Designing an antibody Fv against a bacterial MerR family transcriptional regulator

The target, a MerR family regulator or possibly one domain of it, has this sequence: MIRKERLPVLEGLVLEEDYSLTLRQICRICTVHTEHILELVEEGILEPTGTTVEQYRFRVDSLRRVQVSCRLQQDLGINLAGVALAVDLLEEIEQLRSRLGFEESD

The starting Fv is: VH: QVQLKQSGAELMKPGASVKISCKATGYTFTFELIEWVKQRPGHGLEWIGEINLRTGKTNYNEKFKGKATLTADTSSNTAYMQLSSLTSEDSAVYYCARLSIILEDEEIFLALDFWGQGTSVTVSS VL: DIQLTQSPASLSASVGETVTITCRASGNLDNALAWYQQKQGKSPQLLVYNANLLADGVPSRFSGSGSGTQYSLKINSLQPEDFGNYYCQHDYGTLYTFGGGTKLELK

Folding the sequences together gives this model.
Amino acid sequence: MIRKERLPVLEGLVLEEDYSLTLRQICRICTVHTEHILELVEEGILEPTGTTVEQYRFRVDSLRRVQVSCRLQQDLGINLAGVALAVDLLEEIEQLRSRLGFEESD
Amino acid sequence: QVQLKQSGAELMKPGASVKISCKATGYTFTFELIEWVKQRPGHGLEWIGEINLRTGKTNYNEKFKGKATLTADTSSNTAYMQLSSLTSEDSAVYYCARLSIILEDEEIFLALDFWGQGTSVTVSS
Amino acid sequence: DIQLTQSPASLSASVGETVTITCRASGNLDNALAWYQQKQGKSPQLLVYNANLLADGVPSRFSGSGSGTQYSLKINSLQPEDFGNYYCQHDYGTLYTFGGGTKLELK
């Protein structure tokens, strides 16, 4: 089945399907350098499968993590350890809101 | 359905500047890459650069640095390309195209599946 | 930069023939290669992506193949609407490169 999707729809599909991105694809989509993505992996912000850089596969929700991480670093100037904590907390908040029925449909 | 509509043809004098628009319609998006491509008569296709409509981040073909400037207006989903210091070498048809994310069998693919109609720029001698 | 060498530069064929256009890369593309058709006076249209996947609405008489540095576009049983120009293109890394093109003409 062939679908042409926008990134917000793609991010939603991560919850229902097991899509993955290569390192090349994530760098391309987010318009960031390979070195930046590798820093996020080393810090645990991104957790790809695979044993070598060429074999890395990232979940689609990694796109949101990269976007949030870049904004936190750029806007707040916090280090990567702080970024890792902030990203985890933001996702926990989003998850808790979903369970409480705070859906952002429309 | 996705459409890329480009601004109309331009007749320019040497040394002038021109700004070409590419408006995306038929969808709302968060991460959208617009590619710009040059085609001179009788020549092939040459990539100029790309811009992310949401972040404004750009990548350029080194050949076009200093010649082309890519900008975007996210509120109108419009990309712009400005060509400066025009010469006869800049006479061409310029295309914008969208990089699409294609989902197939739990795999993700990238492709330029939507192209604008092209904008002809003619630089008189 | 990975360069693309497309051959032949031009090709004459009759309706009903089968033709093959090739694209050779100066380095491994990992199947990050696409094929486009451009008819006279029109914008390019995507035919094949990821080396061998047909774009939506493309007739099954078109097929892409290859890997690594060698790629091909095959058109079985040519139809009158298939004449025009064909380009390969890669987007390996953050750069786009197009092949020189192949003009497919009615014999």
């Amino acid at each position: 089945m062939i679908r042409k999707e926008r990134l917000p729809v793609l991010e939603g599909l991560v919850l229902e399907e097991d899509y993955s991105l290569t390192l090349r694809q994530i760098c391309r989509i987010c318009t960031v350098h390979t070195e930046h993505i590798l820093e996020l992996v080393e810090e645990g912000i991104l957790e790809p499968t695979g044993t070598t850089v060429e074999q890395y596969r990232f979940r689609v929700d990694s796109l949101r993590r990269v976007q949030v991480s870049c904004r936190l670093q750029q806007d707040l100037g916090i280090n990567l350890a702080g970024v890792a904590l902030a990203v985890d907390l933001l996702e926990e908040i989003e998850q808790l809101r979903s369970r409480l029925g705070f859906e952002e449909s429309d | 359905q996705v459409q890329l509509k480009q601004s109309g043809a331009e007749l320019m004098k040497p040394g002038a500047s021109v700004k070409i628009s590419c408006k995306a319609t038929g969808y709302t998006f968060t991460f959208e890459l617009i590619e710009w491509v040059k085609q001179r008569p009788g020549h092939g296709l040459e990539w100029i650069g790309e811009i992310n409509l949401r972040t404004g981040k750009t990548n350029y073909n080194e050949k076009f640095k200093g010649k082309a400037t890519l900008t975007a207006d996210t509120s109108s989903n419009t990309a712009y390309m400005q060509l400066s210091s025009l010469t006869s070498e800049d006479s061409a048809v310029y295309y914008c195209a969208r990089l699409s994310i294609i989902l197939e069998d739990e795999e993700i693919f990238l492709a330029l599946d939507f192209w604008g109609q092209g904008t002809s720029v003619t630089v008189s001698s | 930069d990975i360069q693309l060498t497309q051959s032949p530069a031009s090709l004459s064929a009759s309706v009903g023939e089968t033709v093959t256009i090739t694209c050779r890369a100066s380095g491994n593309l990992d199947n990050a290669l696409a094929w486009y058709q451009q008819k006279q006076g029109k914008s390019p249209q995507l035919l094949v992506y990821n080396a061998n996947l047909l774009a939506d609405g493309v007739p099954s008489r078109f097929s892409g193949s290859g890997s690594g540095t060698q790629y091909s576009l095959k058109i079985n049983s040519l139809q009158p609407e298939d004449f025009g120009n064909y380009y390969c293109q890669h987007d390996y890394g953050t750069l786009y490169t197009f092949g020189g093109g192949t003009k497919l003409e009615l014999k």

Numbering is sequential along each chain and follows no antibody scheme. Binder residues are marked VH or VL, and all others belong to the target. Every structure and outcome here is a computed prediction, untested by experiment.

The site centres on a helix carrying Arg24, Gln25, Arg28 and Ile29. At the start, VH Glu35, VH Glu50 and VL Asp91 all form salt bridges with Arg28. CDR-H3 reaches across Tyr19 and Leu21 to the target's N-terminal stretch, which CDR-H1 also touches. Each candidate is made from the best design so far, called the parent, and compared with it.

We begin with VH L99E and VL G93N. VH Leu99 lies against Arg28, while VL Gly93 grazes Arg24 and Arg28. The pair leaves the Fv a weaker predicted binder, and both edits are dropped. The complex cannot be modelled reliably, so the new contacts are unknown. An acid beside arginine looks attractive, but Arg28 already has acidic partners, and another may crowd like charges together.

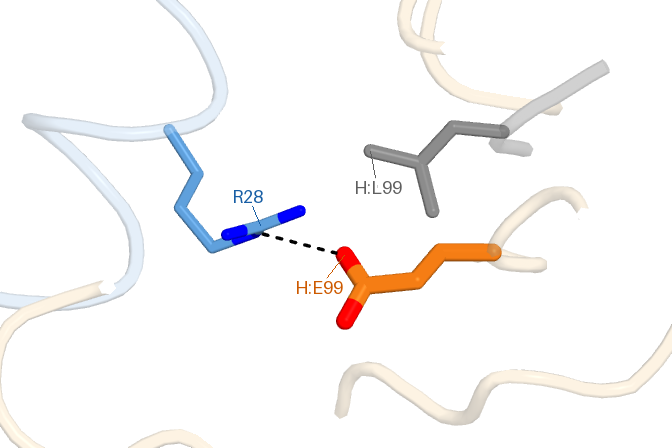
VH L99E beside target Arg28, with the old side chain gray, the new one orange and the target's residues blue. The close-ups each come from a single predicted structure, whose polar contacts are dashed; some don't hold up in repeat predictions, and the text doesn't count them.

The next candidate combines VH F31M in CDR-H1 with VH N52D in CDR-H2. The phenylalanine lightly touches Glu11 and Gln67, and the asparagine brushes Ile29 and Thr31. As a result of these edits, predicted affinity decreases, and the parent stays. No dependable arrangement emerges to show which edit is responsible.

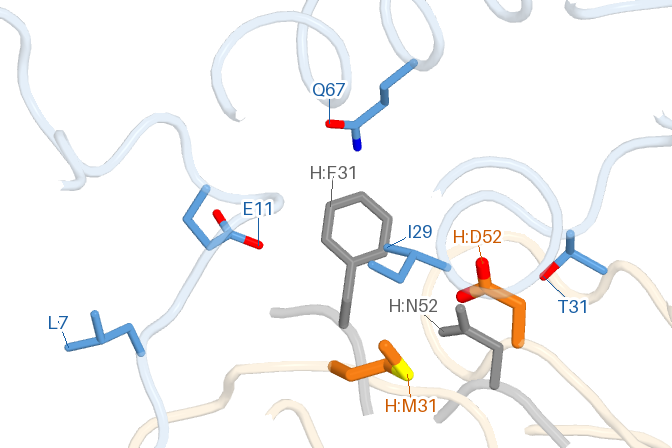
VH F31M and VH N52D with target Glu11, Ile29, Thr31 and Gln67.

Now consider VH I108E. This CDR-H3 isoleucine rests on Tyr19 and Leu21 and has a backbone hydrogen bond to Gln25. By the model's reckoning, the variant is a weaker binder than the parent, so it is set aside. Its placement is uncertain, but glutamate is costly to remove from water and probably suits this hydrophobic patch poorly.

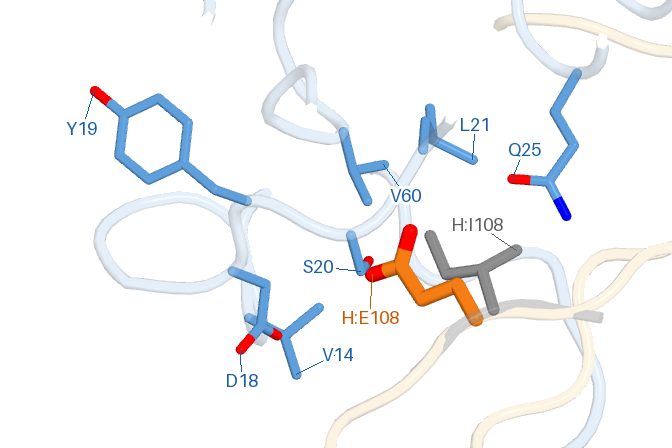
VH I108E among target residues including Tyr19, Leu21 and Gln25.

VH L33M comes paired with VH N52Y. Both original residues skim Ile29 and Thr31, and the leucine also just reaches Arg28. Benchmarked against the parent, the variant ranks lower for predicted binding and is discarded. Longer or bulkier side chains may fit badly here, although there is no trustworthy structure to confirm it.

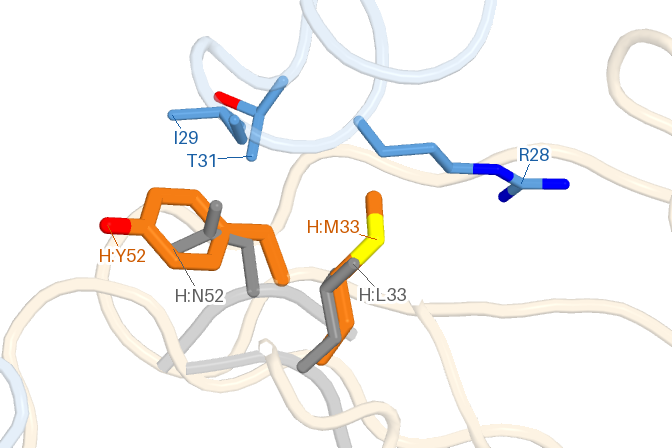
VH L33M and VH N52Y near target Arg28, Ile29 and Thr31.

Another candidate joins VH E106M to VL D91Y. VH Glu106 has only glancing contact with Asp18, Tyr19 and Ser20, whereas VL Asp91, in CDR-L3, forms salt bridges with Arg24 and Arg28. The variant is predicted to bind the target worse, and the parent stands. The new geometry is unresolved. Tyrosine cannot form those salt bridges, which is a plausible cause, though the methionine may contribute.

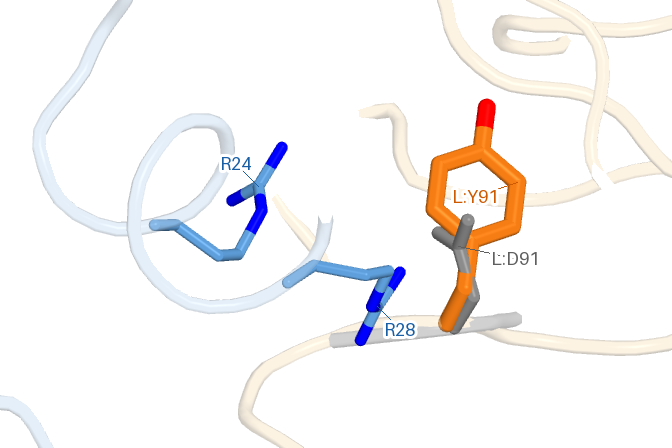
VL D91Y with target Arg24 and Arg28.

VH D113E lengthens an acidic CDR-H3 side chain by one methylene group. The aspartate has no consistent contact with the target. In the prediction, the glutamate form performs better against the target, and it becomes the parent. VH Glu113 forms a salt bridge with Arg6, suggesting that the charge needed more reach. Elsewhere, VH Phe31 settles against Ile29 and Leu63, and VH Lys57 gains contact with Val32.

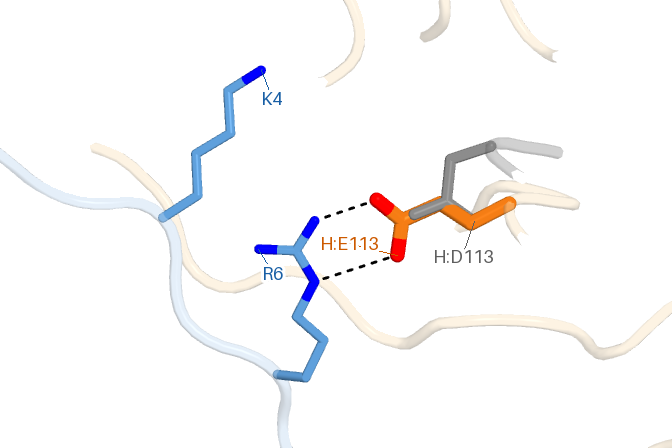
VH D113E with target Lys4 and Arg6.

Next come VH K57F and VL A32E. The CDR-H2 lysine lies along Thr31, Val32 and Cys70, and the CDR-L1 alanine now only brushes Arg24. These edits leave the Fv a weaker binder in the model, and neither is kept. VL Glu32 does form a salt bridge with Arg24, and VH Leu33 gains contact with Thr31. However, VH Phe57 trades Val32 and Cys70 for His33, VH Phe31 loses Leu63, and Leu7 loses both its backbone hydrogen bond with VH Ile101 and its packing with VH Leu103. These losses seem to outweigh the new charge pair.

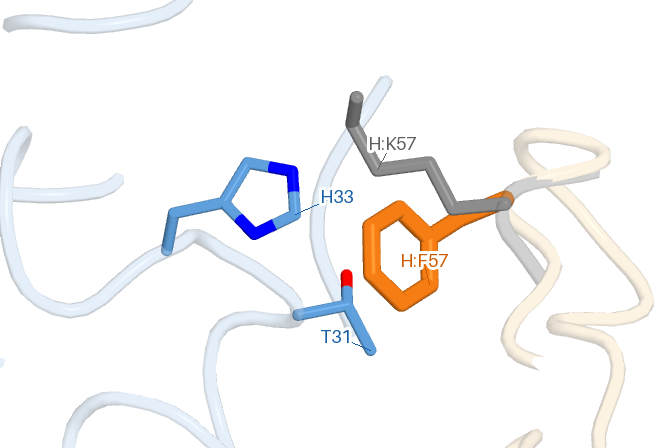
VH K57F in a superposition of the two binders, with target Thr31 and His33.

Take VH D105S together with VL D91F. VH Asp105 grazes Tyr19, and VL Asp91 pairs with Arg24 and Arg28. As a result of the edits, computed affinity decreases sharply, so the parent remains. The model cannot place this Fv with confidence. Both edits remove a negative charge, but the salt bridges make VL Asp91 the likelier loss to matter.

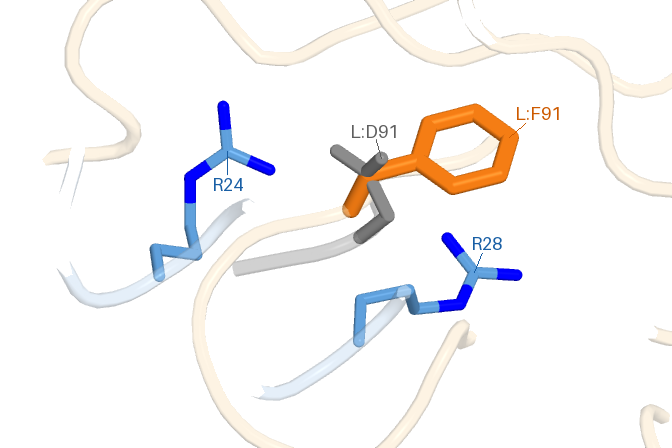
VL D91F in a superposition of the two binders, with target Arg24 and Arg28.

VL A32K and VL D91Q alter the alanine next to Arg24 and the aspartate that bridges Arg24 and Arg28. By the model's reckoning, this candidate is a far weaker binder than the parent and is dropped. Its contacts cannot be read reliably, so we reason from chemistry: glutamine is polar but uncharged, and lysine adds positive charge near the arginines. Either could be damaging.

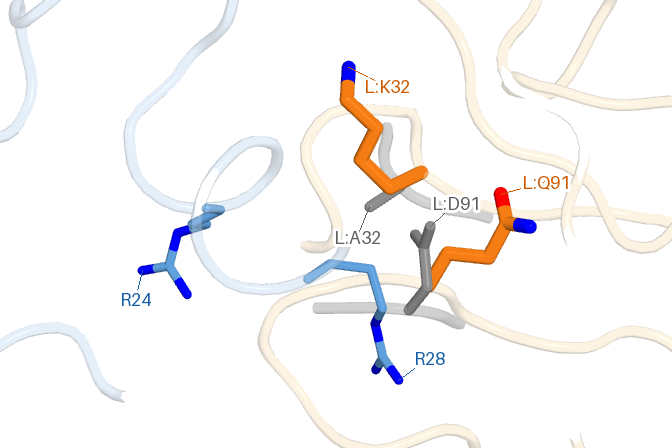
VL D91Q and VL A32K with target Arg24 and Arg28.

The following candidate carries VH F31Y and VH K57L. In the parent, VH Phe31 sits against Ile29, Cys30, Leu63 and Gln67, and VH Lys57 against Thr31, Val32 and Cys70. Benchmarked against that parent, the variant ranks higher for predicted binding, and both edits go forward. VH Tyr31 contacts Leu7, Ile29, Leu63, Arg64 and Gln67 and hydrogen bonds to the backbone of Arg64. VH Leu57 retains Thr31 and Cys70, while VH Leu33 gains packing against Arg28. The added hydroxyl may anchor the ring, but we cannot separate its effect from that of VH K57L.

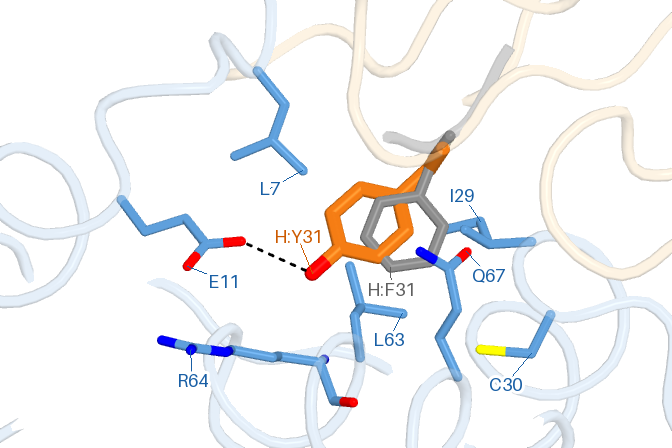
VH F31Y among target residues including Leu7, Ile29, Leu63, Arg64 and Gln67.

Now take VH L33F with VH R54P. The leucine rests on Arg28 and Ile29, and the CDR-H2 arginine on Gln67. The variant is expected to bind the target far worse and is not kept. No reliable complex is available to explain this. The ring may crowd the target helix, the proline may distort its own loop, or both.

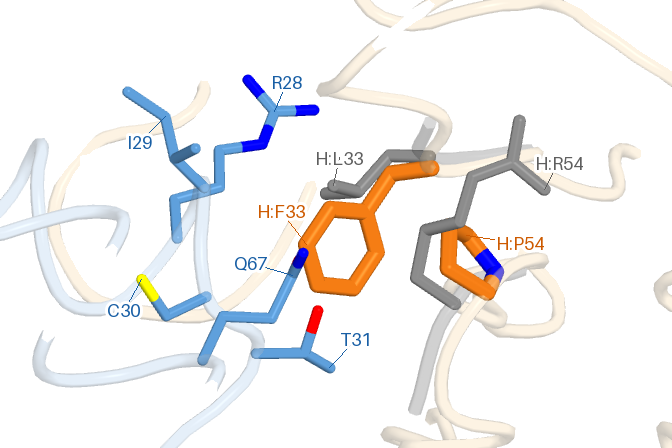
VH L33F and VH R54P in a superposition of the two binders, with target Arg28, Ile29 and Gln67.

VH L33V and VH F109Y change that same leucine, on Arg28 and Ile29, and a CDR-H3 phenylalanine that skims Gln25. Against the target, this form is predicted to perform better than the parent, and it takes over. VH Val33 keeps the contact with Ile29, and VH Leu99 now reaches Ile29 too, although VH Glu50 loses its salt bridge with Arg28. VH Tyr109 still only skims Gln25. The smaller valine may let its neighbours close around Ile29.

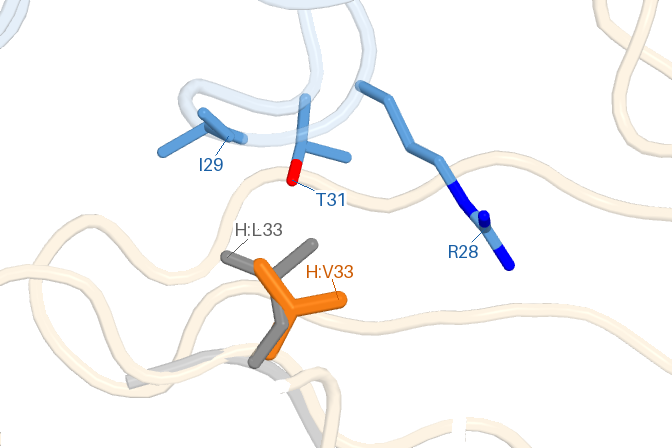
VH L33V with target Arg28, Ile29 and Thr31.

Consider VH F29S with VL T94S. The CDR-H1 phenylalanine lies against Pro8, and the CDR-L3 threonine makes no lasting target contact. The edits leave the Fv an about equally good predicted binder, and the parent is retained. VH Ser29 still meets Pro8, so a large ring seems unnecessary there. Meanwhile VH Thr55 picks up Gln67, and VH Leu103 exchanges Leu10 for Arg6.

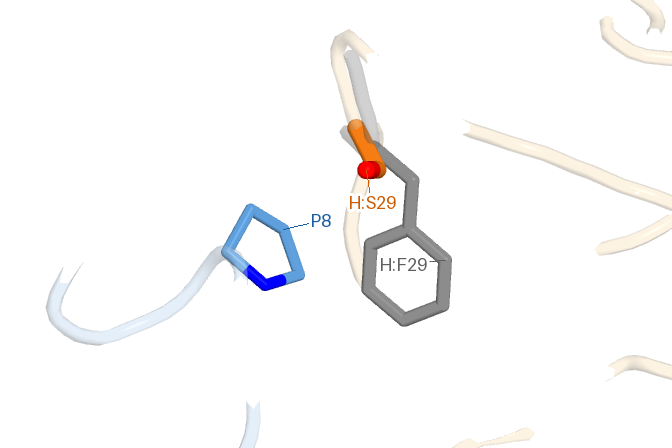
VH F29S with target Pro8.

VH Y109F removes the hydroxyl from the tyrosine that brushes Gln25. With this edit, predicted affinity roughly holds, and the parent keeps its tyrosine. The phenylalanine touches Gln25 just as lightly, and VH Thr55 gains contact with Gln67. Because this reversal leaves VH L33V in place, it points to the valine as the source of that pair's gain.

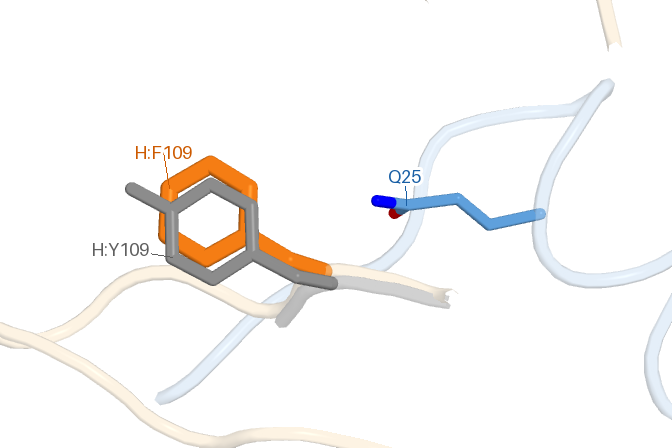
VH Y109F with target Gln25.

VH E104D and VH E106G both fall in CDR-H3. VH Glu104 lies against Lys4, and VH Glu106 against the similarly charged Asp18. By the model's reckoning, the variant is about as good a binder as the parent, which stays. VH Asp104 keeps Lys4, and VH Gly106 only grazes Asp18 and Tyr19. Any relief from repulsion may be offset elsewhere, since VH Leu103 loses Leu10 and VL Asp56 loses a salt bridge with Lys4.

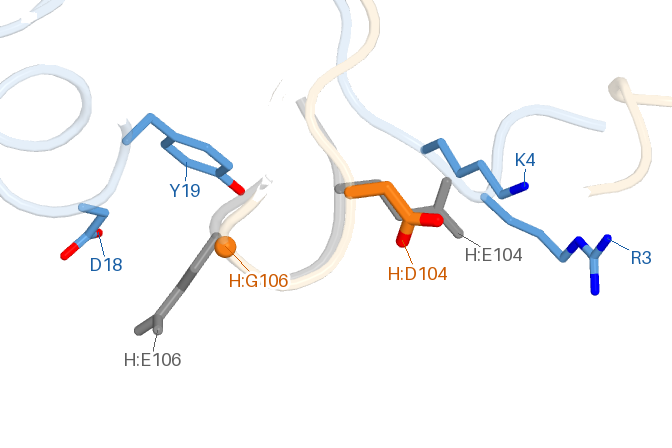
VH E104D and VH E106G with target Arg3, Lys4, Asp18 and Tyr19.

The best design overall carries F31Y, L33V, K57L, F109Y and D113E, all in VH. Its complex is modelled with confidence, and it is predicted to bind far better than the starting Fv.

Its sequence is: VH: QVQLKQSGAELMKPGASVKISCKATGYTFTYEVIEWVKQRPGHGLEWIGEINLRTGLTNYNEKFKGKATLTADTSSNTAYMQLSSLTSEDSAVYYCARLSIILEDEEIYLALEFWGQGTSVTVSS VL: DIQLTQSPASLSASVGETVTITCRASGNLDNALAWYQQKQGKSPQLLVYNANLLADGVPSRFSGSGSGTQYSLKINSLQPEDFGNYYCQHDYGTLYTFGGGTKLELK

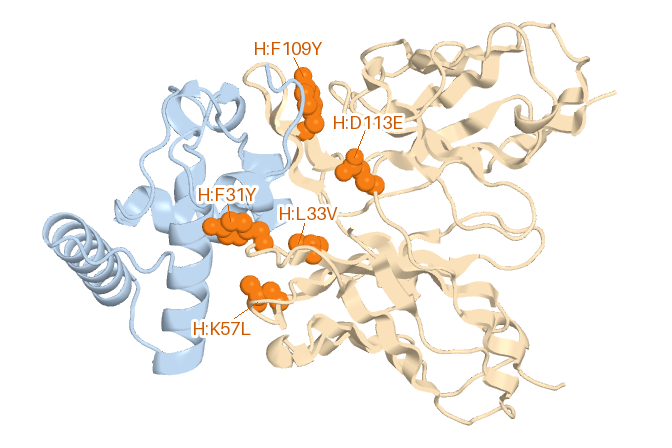
The whole final complex, with the target pale blue, the binder pale orange and the side chains that differ from the start as orange spheres.

For this target, the predictions favor well-placed acids facing its basic residues: VL Asp91 at Arg24 and Arg28, VH Glu35 at Arg28, VL Asp56 at Lys4 and Arg6, and a glutamate at VH 113 long enough to reach Arg6. They also favor hydrophobic packing around Ile29, with a compact valine at VH 33 supported by VH Leu99, VH Ile101 and VH Leu110. Tyrosine at VH 31 and leucine at VH 57 are favored as a pair. VH Ile108 covers Tyr19 and Leu21, while VH Ile101 and VH Leu103 hold the target's N-terminal stretch through backbone hydrogen bonds.

VH positions 29, 104, 106 and 109 and VL position 94 appear to tolerate the changes tried. The predictions argue directly against an acid at VH 108. Less certainly, because the edits came in pairs, they argue against removing the charge at VL 91, adding an acid at VH 99, placing a longer or bulkier residue at VH 33, or replacing VH Asn52, which hydrogen bonds to the backbone of Ile29 in the final model.